# Mutating an antibody Fv against a lectin

Target lectin: MSYSITARIYQTNPNAFFQVVEKTVWNYANGGNWTEANGQHILSMGGSGTSGTMRFSSSDTGESFLVALGVHNYKRWGDIVADLKNDQTGIIINPEYYKAGKRATQRERQLSQFTVKNSKGRPLTVNFTDADGKDLACDIIIG

Starting Fv, with heavy (HC) and light (LC) chains each numbered sequentially: VH: QITLKESGPTLVKPTQTLTLTCTFSGFSVSAFLGGASWIRQPPGKALEWLALINYADRTLNNPSLKSRLTVTKDTSKNQVVLTMTNMDPVDTATYYCARSDVGGGFDYWGQGTLVTVSS VL: DIQMTQSPSSLSTSVGDRVTITCRASQGIDGYLAWYQQKPGKAPKLLIYEASNLQSGVASRFSGSGSGTDFTFTISSLQPEDVATYFCQQNDSKTDTFGQGTKLEIK

Structure prediction before any mutation:
């Protein structure tokens, strides 16, 4: 039973430019993979219980954050980790959503829309525009 | 070859503190992304998970026992240590240590050690 | 807390029979469920992890299925050495919990 999340990235403030610098997958149930098409990032997942992360960085401002996207108990979830330190990467953070990890409760909330402000006051938003079913879509809005 | 072995006292008096050590061979507790758990089984009864410690030293305790349990890791000795306070006769059980992958089950178990709590 | 309800509590069947044991979680655990075999005086042995994946070295007659809350463990053709107690266990984001076990006997 396969799922996909198509993520579209919108950068609405010209005072910074963010690039995806890392993508990871947490592999439950036949694994998962990131692909890119038409400027969009597509997380393909072999089943519920899979997730992935994208880490964003702006060399101009030194800002870094991570977006986590996945499916838990047949529902999408997302999270944002702002103000990453140099040692906070997707490989380290993605497993923290599982088992004894400190972010497991955030996965269990199954959020479909939320905003986090970073330490510079920049709003970072994940909004699932298709929040149900197997073909999911979200906007990642960098303010 | 990967092995786990529990060691510690087999007889404990009520109110005393139990300390059990799990020694790992064939892999390093510091290089392992999964976790180590303590599980007990009273005679003739179901398994009860007690606590775990993961690769980043984060611990989770069974909520029904949380204040009684401490789990620590000694990477220089390749060991995980369980401390359980205020022992009671109902705590009589075989105590196991076990290893799990981050998303998997407990793939390696120690042989278990029977701990009897009596006067 | 996630409670695991396992059924039946005991089962007596014949060599060669198909055996089915079920496990139900009180809330969704995706597929983060494992099945164990335990013989008297021994530590449990992992048979199935992540609901349906056969552990290395485990006979192919053992299988698991399910996702969410309802899970099934199957022995396709019971062998004499399969006499044991079988446990399910959830290992999602909360504390691990085990089912109460199913004692399997050969009549």
């Amino acid at each position: 039973m396969s799922y996909s999340i198509t993520a579209r990235i919108y950068q609405t403030n010209p005072n910074a430019f963010f690039q995806v610098v890392e993508k990871t997958v947490w592999n439950y149930a036949n694994g998962g993979n990131w692909t890119e098409a038409n400027g969009q990032h597509i997380l393909s997942m072999g089943g519920s219980g899979t997730s992935g992360t994208m880490r964003f960085s702006s060399s101009d401002t030194g800002e870094s954050f991570l977006v986590a996207l996945g499916v838990h108990n047949y529902k999408r979830w997302g999270d944002i980790v702002a103000d990453l330190k140099n040692d906070q990467t997707g490989i380290i953070i993605n497993p923290e959503y599982y088992k004894a990890g400190k972010r497991a409760t955030q996965r269990e909330r199954q959020l479909s829309q939320f905003t986090v402000k970073n330490s510079k006051g920049r709003p970072l938003t994940v909004n699932f525009t298709d929040a149900d079913g197997k073909d999911l879509a979200c906007d990642i809005i960098i303010g | 070859q990967i092995t786990l072995k529990e060691s510690g006292p087999t007889l404990v008096k009520p109110t005393q503190t139990l300390t059990l050590t799990c020694t790992f061979s064939g892999f390093s507790v510091s290089a392992f992304l999964g976790g180590a758990s303590w599980i007990r089984q009273p005679p003739g009864k179901a398994l009860e998970w007690l606590a775990l410690i993961n690769y980043a030293d984060r611990t989770l305790n069974n909520p029904s026992l949380k204040s009684r349990l401490t789990v620590t890791k000694d990477t220089s000795k390749n060991q995980v240590v369980l401390t359980m306070t205020n022992m009671d006769p109902v705590d009589t059980a075989t105590y196991y240590c076990a290893r799990s992958d981050v998303g998997g089950g407990f793939d390696y178990w120690g042989q278990g050690t029977l701990v009897t709590v009596s006067s | 807390d996630i409670q695991m309800t396992q059924s039946p509590s005991s089962l007596s069947t014949s060599v060669g029979d198909r055996v089915t044991i079920t496990c139900r979680a009180s809330q969704g655990i995706d597929g983060y469920l494992a099945w164990y075999q335990q013989k008297p005086g021994k530590a449990p042995k992992l048979l199935i992890y992540e609901a349906s994946n056969l552990q290395s070295g485990v006979a192919s007659r053992f299988s698991g299925s399910g996702s969410g809350t309802d899970f099934t463990f199957t022995i396709s053709s019971l062998q004499p050495e399969d006499v044991a107690t079988y446990f399910c266990q959830q290992n999602d984001s909360k504390t691990d919990t085990f089912g109460q076990g199913t004692k399997l006997e050969i009549k």

The structures and binding effects are computed estimates that await experimental confirmation.

## Round 1: HC R58S and LC D30S

HC R58S removed an arginine that hydrogen-bonded to the target's A100 backbone and lay against its K102. LC D30S shortened an aspartate that hydrogen-bonded to target S48, H72 and N73.

The pair was predicted to be strongly deleterious and was dropped. No reliable pose emerged, perhaps because serine was too short to reach those partners.

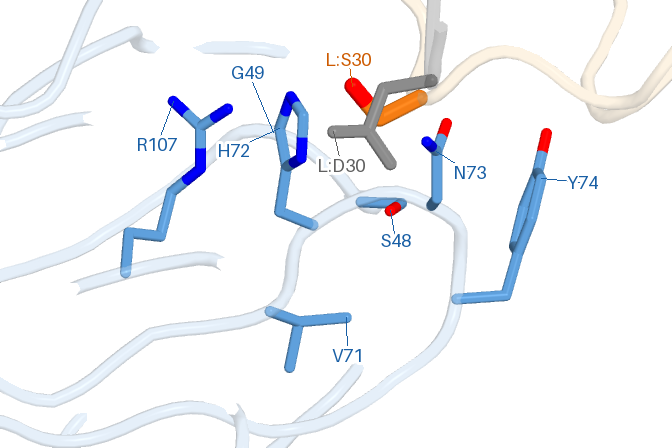
LC D30S near target S48, H72 and N73, with the old side chain gray, the new orange and the target blue. Each close-up shows one of several predicted models, with close polar atoms joined by dashes; some don't hold up in repeat predictions, and the text doesn't count them.

## Round 2: LC N91Y and LC K94D

In CDR-L3, N91Y and K94D changed residues that only grazed target K99 and E108, respectively.

The variant underperformed badly in silico, leaving the baseline unchanged. Its placement was too uncertain to show which mutation was responsible.

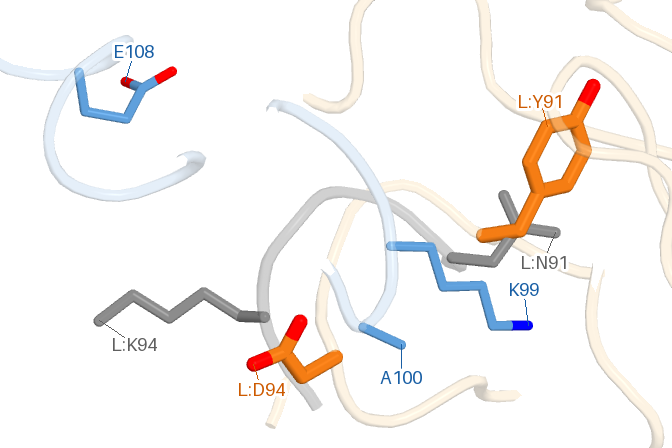
LC N91Y and K94D near target K99, A100 and E108.

## Round 3: LC G31S and LC K94D

LC G31S added a side chain where the backbone hydrogen-bonded to target Y28, and LC K94D again reversed the charge near target E108.

Binding was predicted to be much worse, and neither was kept. There was no dependable pose, though CDR-L1 may need glycine's small size or flexibility.

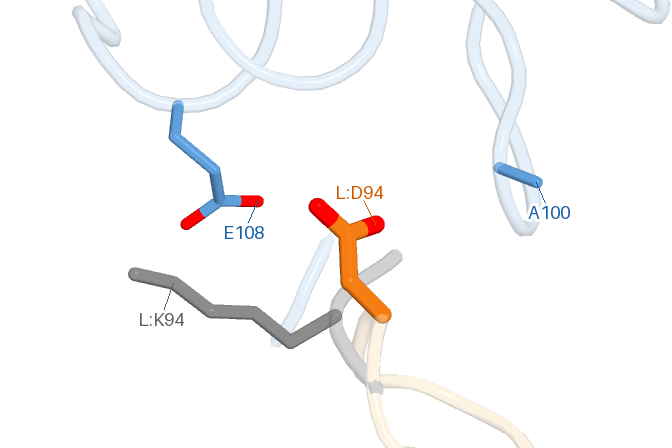
LC K94D near target A100 and E108.

## Round 4: HC L52D and HC R58W

In CDR-H2, L52D replaced a leucine resting on target A100, and R58W replaced the arginine bonded to that alanine's backbone.

Predicted to be highly deleterious, both were discarded. The pose was unresolved, but a carboxylate would plausibly be a poor neighbor for alanine's methyl group.

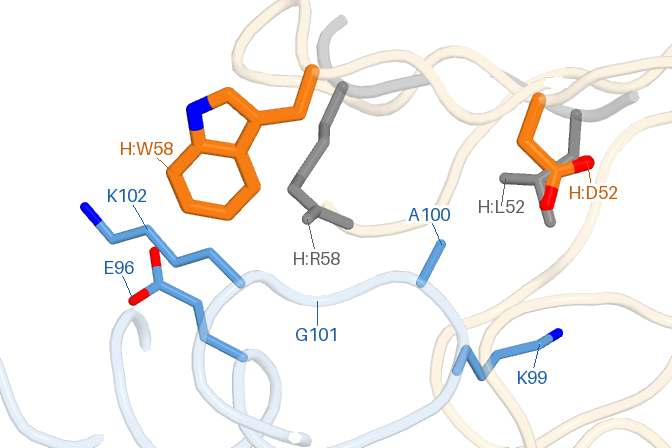
HC L52D and R58W near target A100 and K102.

## Round 5: HC G104K and LC K94D

HC G104K changed a CDR-H3 glycine with no stable target contact, alongside LC K94D near target E108.

The variant greatly underperformed the baseline in silico and was set aside. Without a trustworthy pose, the cause remained unclear.

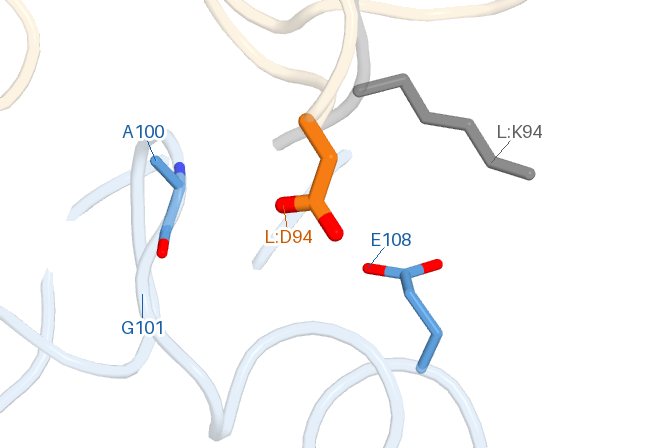
LC K94D near target A100, G101 and E108.

## Round 6: HC L60E and LC D30Y

HC L60E put a charge where leucine touched target A100. LC D30Y replaced the aspartate bonded to target S48, H72 and N73.

This pair was predicted to bind far worse and was dropped. It could not be placed reliably; tyrosine may be too bulky for the aspartate's polar niche.

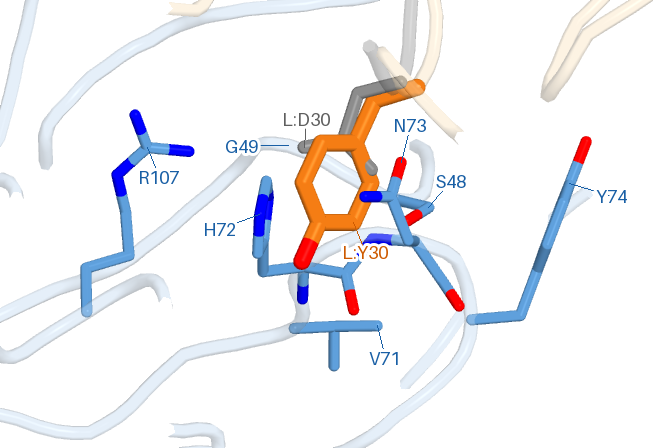
LC D30Y laid onto the baseline pose, near target S48, H72 and N73.

## Round 7: HC F32L and LC D92L

HC F32L altered a residue without steady target contact. LC D92L removed an aspartate that formed a salt bridge with target R107 but also sat near the like-charged target E108.

The mutations were predicted to be strongly deleterious, so the baseline stood. No convincing pose formed, possibly because LC 92 needs a polar side chain.

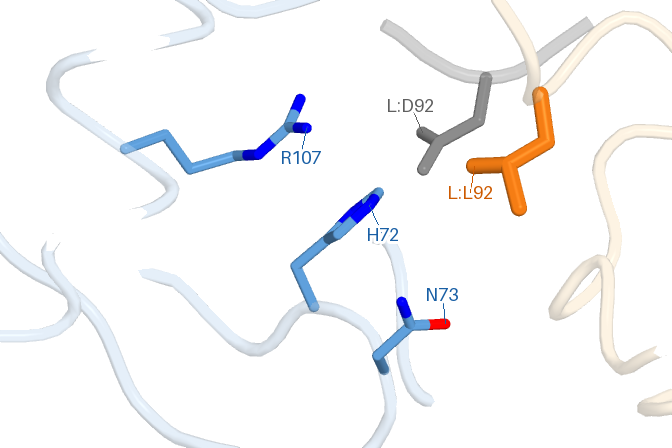
LC D92L near target H72, N73 and R107.

## Round 8: HC G34V and LC N53K

G34V in CDR-H1 and N53K in CDR-L2 both changed residues with no consistent target contact.

The variant outperformed the baseline in silico by a wide margin and replaced it. Neither new residue made steady contact, but HC F32 now packed against target I92 and HC L33 against target P95, while HC L52 left target A100. Valine may have steered CDR-H1 toward this hydrophobic helical surface, although its effect cannot be separated from the lysine's.

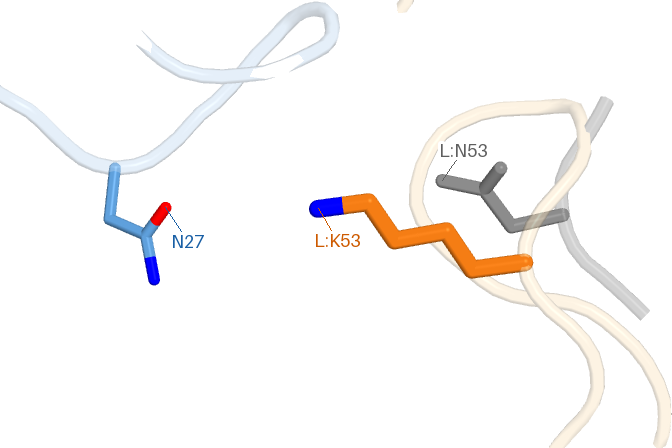
LC N53K near target N27.

## Round 9: HC G35L and LC K94D

HC G35L enlarged a glycine that lacked steady target contact. LC K94D replaced a lysine that by now hydrogen-bonded to target T105.

The pair was predicted to be beneficial and joined the baseline. HC L35 packed against target K99, and LC D94 made backbone-mediated hydrogen bonds with target K99 and A100. HC N54 also bonded to target A100, and LC D92 traded its salt bridge for hydrogen bonds to target H72 and N73.

A closer fit around target K99 probably helped. LC K94D's earlier poor showings may have reflected its partners or the older baseline.

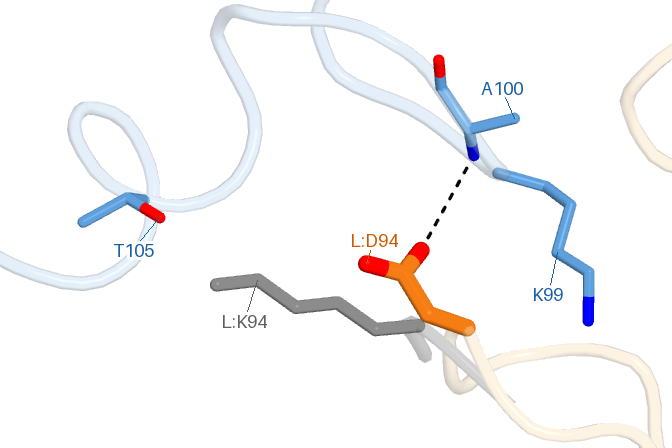
LC K94D near target K99, A100 and T105.

## Round 10: HC L35Y and LC G28E

HC L35Y enlarged the leucine touching target K99. LC G28E replaced a glycine whose backbone bonded to target N73.

The variant was predicted to bind worse and was not kept. HC Y35 still touched target K99 and LC E28 reached target M1 and Y74, but the pose shifted. HC L60, HC V102 and LC I29 lost contacts with target A100, Y98 and N73, respectively, which likely outweighed the gains.

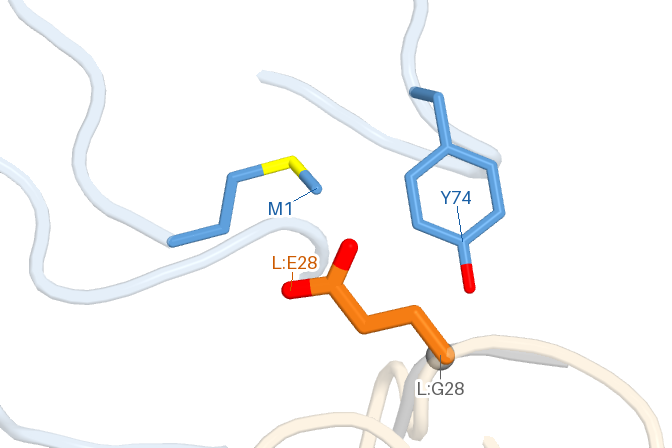
LC G28E near target M1 and Y74, with the old binder laid onto the new pose.

## Round 11: HC V102W and LC T95W

HC V102W replaced a CDR-H3 valine nestled against target W26 and Y98. LC T95W changed a threonine that brushed target K99.

In silico, the pair underperformed severely and was dropped. HC W102 added contacts with target P95 and K99, while LC W95 found no steady partner. Contacts elsewhere with target I91, A100 and N73 disappeared, suggesting that the added bulk disturbed the wider fit.

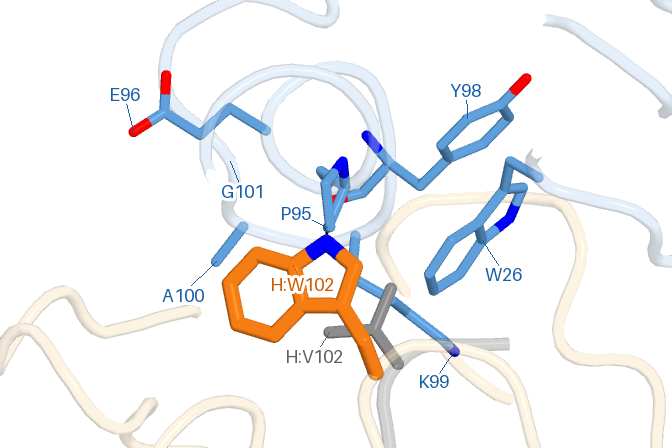
HC V102W near target W26, P95, Y98 and K99.

## Round 12: HC V102I and LC D30M

HC V102I lengthened the valine on target W26 and Y98. LC D30M replaced the aspartate now bonded to target S48, G49 and N73.

Much worse binding was predicted, and the baseline held. HC I102 touched target W26 and K99 but no longer Y98. LC M30 kept some packing without the hydrogen bonds, and LC G28 and I29 lost theirs to target N73. The aspartate may anchor this stretch of CDR-L1.

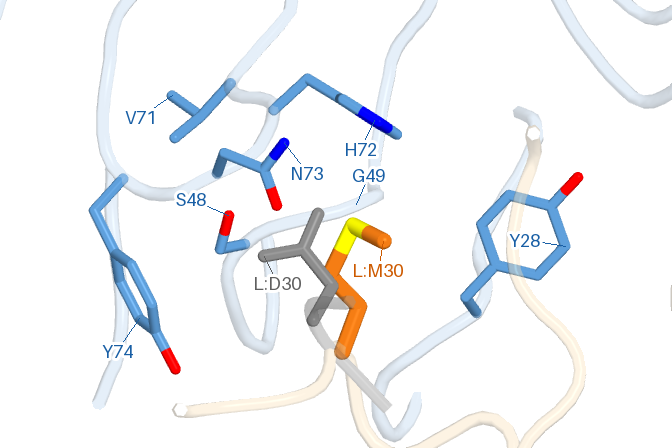
LC D30M near target S48, G49, H72 and N73.

## Round 13: HC L35N and LC S93D

Both sites met target K99: HC L35N changed a leucine that packed against it, and LC S93D a serine whose backbone bonded to it.

The combination was predicted to be highly deleterious and was discarded. LC D93 gained a salt bridge to target R107, but HC N35 scarcely reached target K99, and LC Y32 lost its bond to target W26. Asparagine probably covers lysine's hydrocarbon stem less well than leucine.

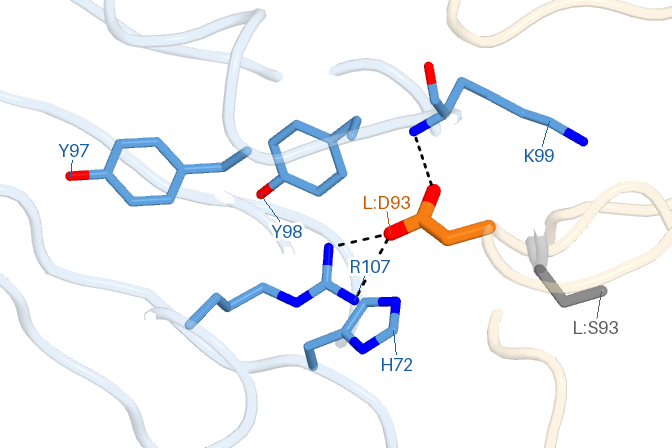
LC S93D near target Y98, K99 and R107.

## Round 14: HC V102I and LC D30I

HC V102I again changed the valine on target W26 and Y98, while LC D30I replaced the aspartate bonded to target S48, G49 and N73.

The variant markedly underperformed in silico and was dropped. HC I102 kept only target W26. LC I30 packed without hydrogen-bonding, and neighboring backbone bonds to target N73 vanished again. Packing alone seems unable to replace this polar network.

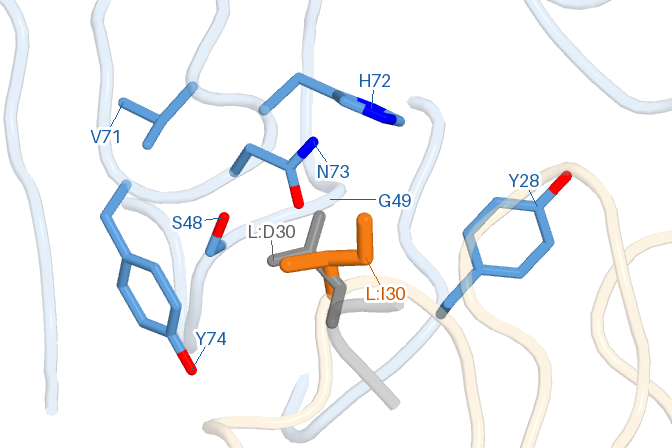
LC D30I near target S48, G49 and N73.

## Round 15: HC F32V and HC R58T

HC F32V removed the ring lying on target I91 and I92. HC R58T shortened the arginine contacting target A100 and K102.

The pair was predicted to bind far worse, so neither was retained. HC V32 only skimmed target I92, and HC T58 touched target K102 without bonding to A100. Both replacements were probably too short.

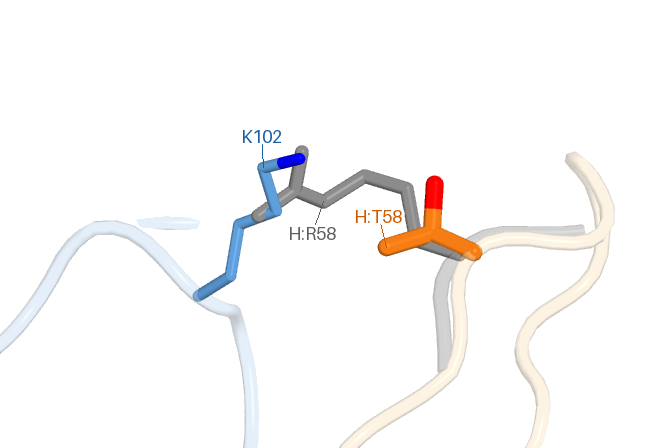
HC R58T near target K102, with the old binder laid onto the new pose.

## Round 16: LC G31N and LC D92G

LC G31N changed the glycine whose backbone bonded to target Y28. LC D92G removed the side chain bonded to target H72 and N73.

These mutations were predicted to be strongly deleterious and were discarded. LC N31 lay against target A29, LC G92 hardly reached target H72, and LC G28 and I29 lost their bonds to target N73. Either change could have unseated CDR-L1.

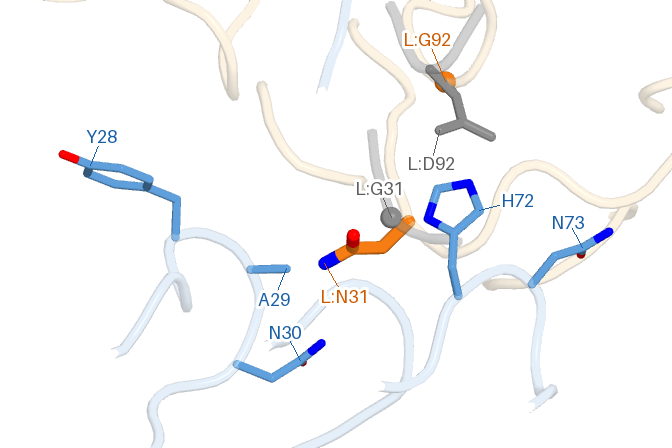
LC G31N and D92G near target Y28, A29, H72 and N73.

## The resulting design: HC G34V, HC G35L, LC N53K and LC K94D

The best design came from round 9 and was predicted to bind far better than the starting Fv.

Final sequence: VH: QITLKESGPTLVKPTQTLTLTCTFSGFSVSAFLVLASWIRQPPGKALEWLALINYADRTLNNPSLKSRLTVTKDTSKNQVVLTMTNMDPVDTATYYCARSDVGGGFDYWGQGTLVTVSS VL: DIQMTQSPSSLSTSVGDRVTITCRASQGIDGYLAWYQQKPGKAPKLLIYEASKLQSGVASRFSGSGSGTDFTFTISSLQPEDVATYFCQQNDSDTDTFGQGTKLEIK

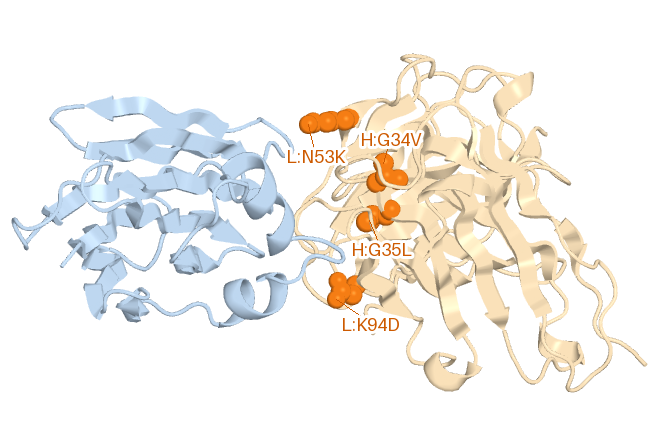
The final complex, with the target pale blue, the binder pale orange and the mutated side chains as orange spheres.

## What this target wants from a binder

Because mutations came in pairs, preferences at single positions are inferences.

Around target S48, G49, H72 and N73, the predictions favor hydrogen bonds from aspartates at LC 30 and 92 and from an undisturbed CDR-L1 backbone, with glycines at LC 28 and 31. LC Y32 links this patch to target W26, Y28 and Y98.

On the HC side, they favor well-sized hydrophobic residues: F32 on target I91 and I92, L33 on target P95, L35 on target K99, and a compact V102 on target W26 and Y98. HC V34 and LC K53 are favored together despite making no steady contact.

At the target's K99–K102 loop, they favor the long hydrogen-bond donor HC R58, polar HC N54, nonpolar HC L60, and aspartates at LC 94 and 96, the latter pairing with target K99.

The predictions argue against replacing LC D30 or D92, shortening HC F32 or R58, putting acids at HC 52 or 60, and adding bulk that gains local contacts at the expense of the backbone bonds to target N73.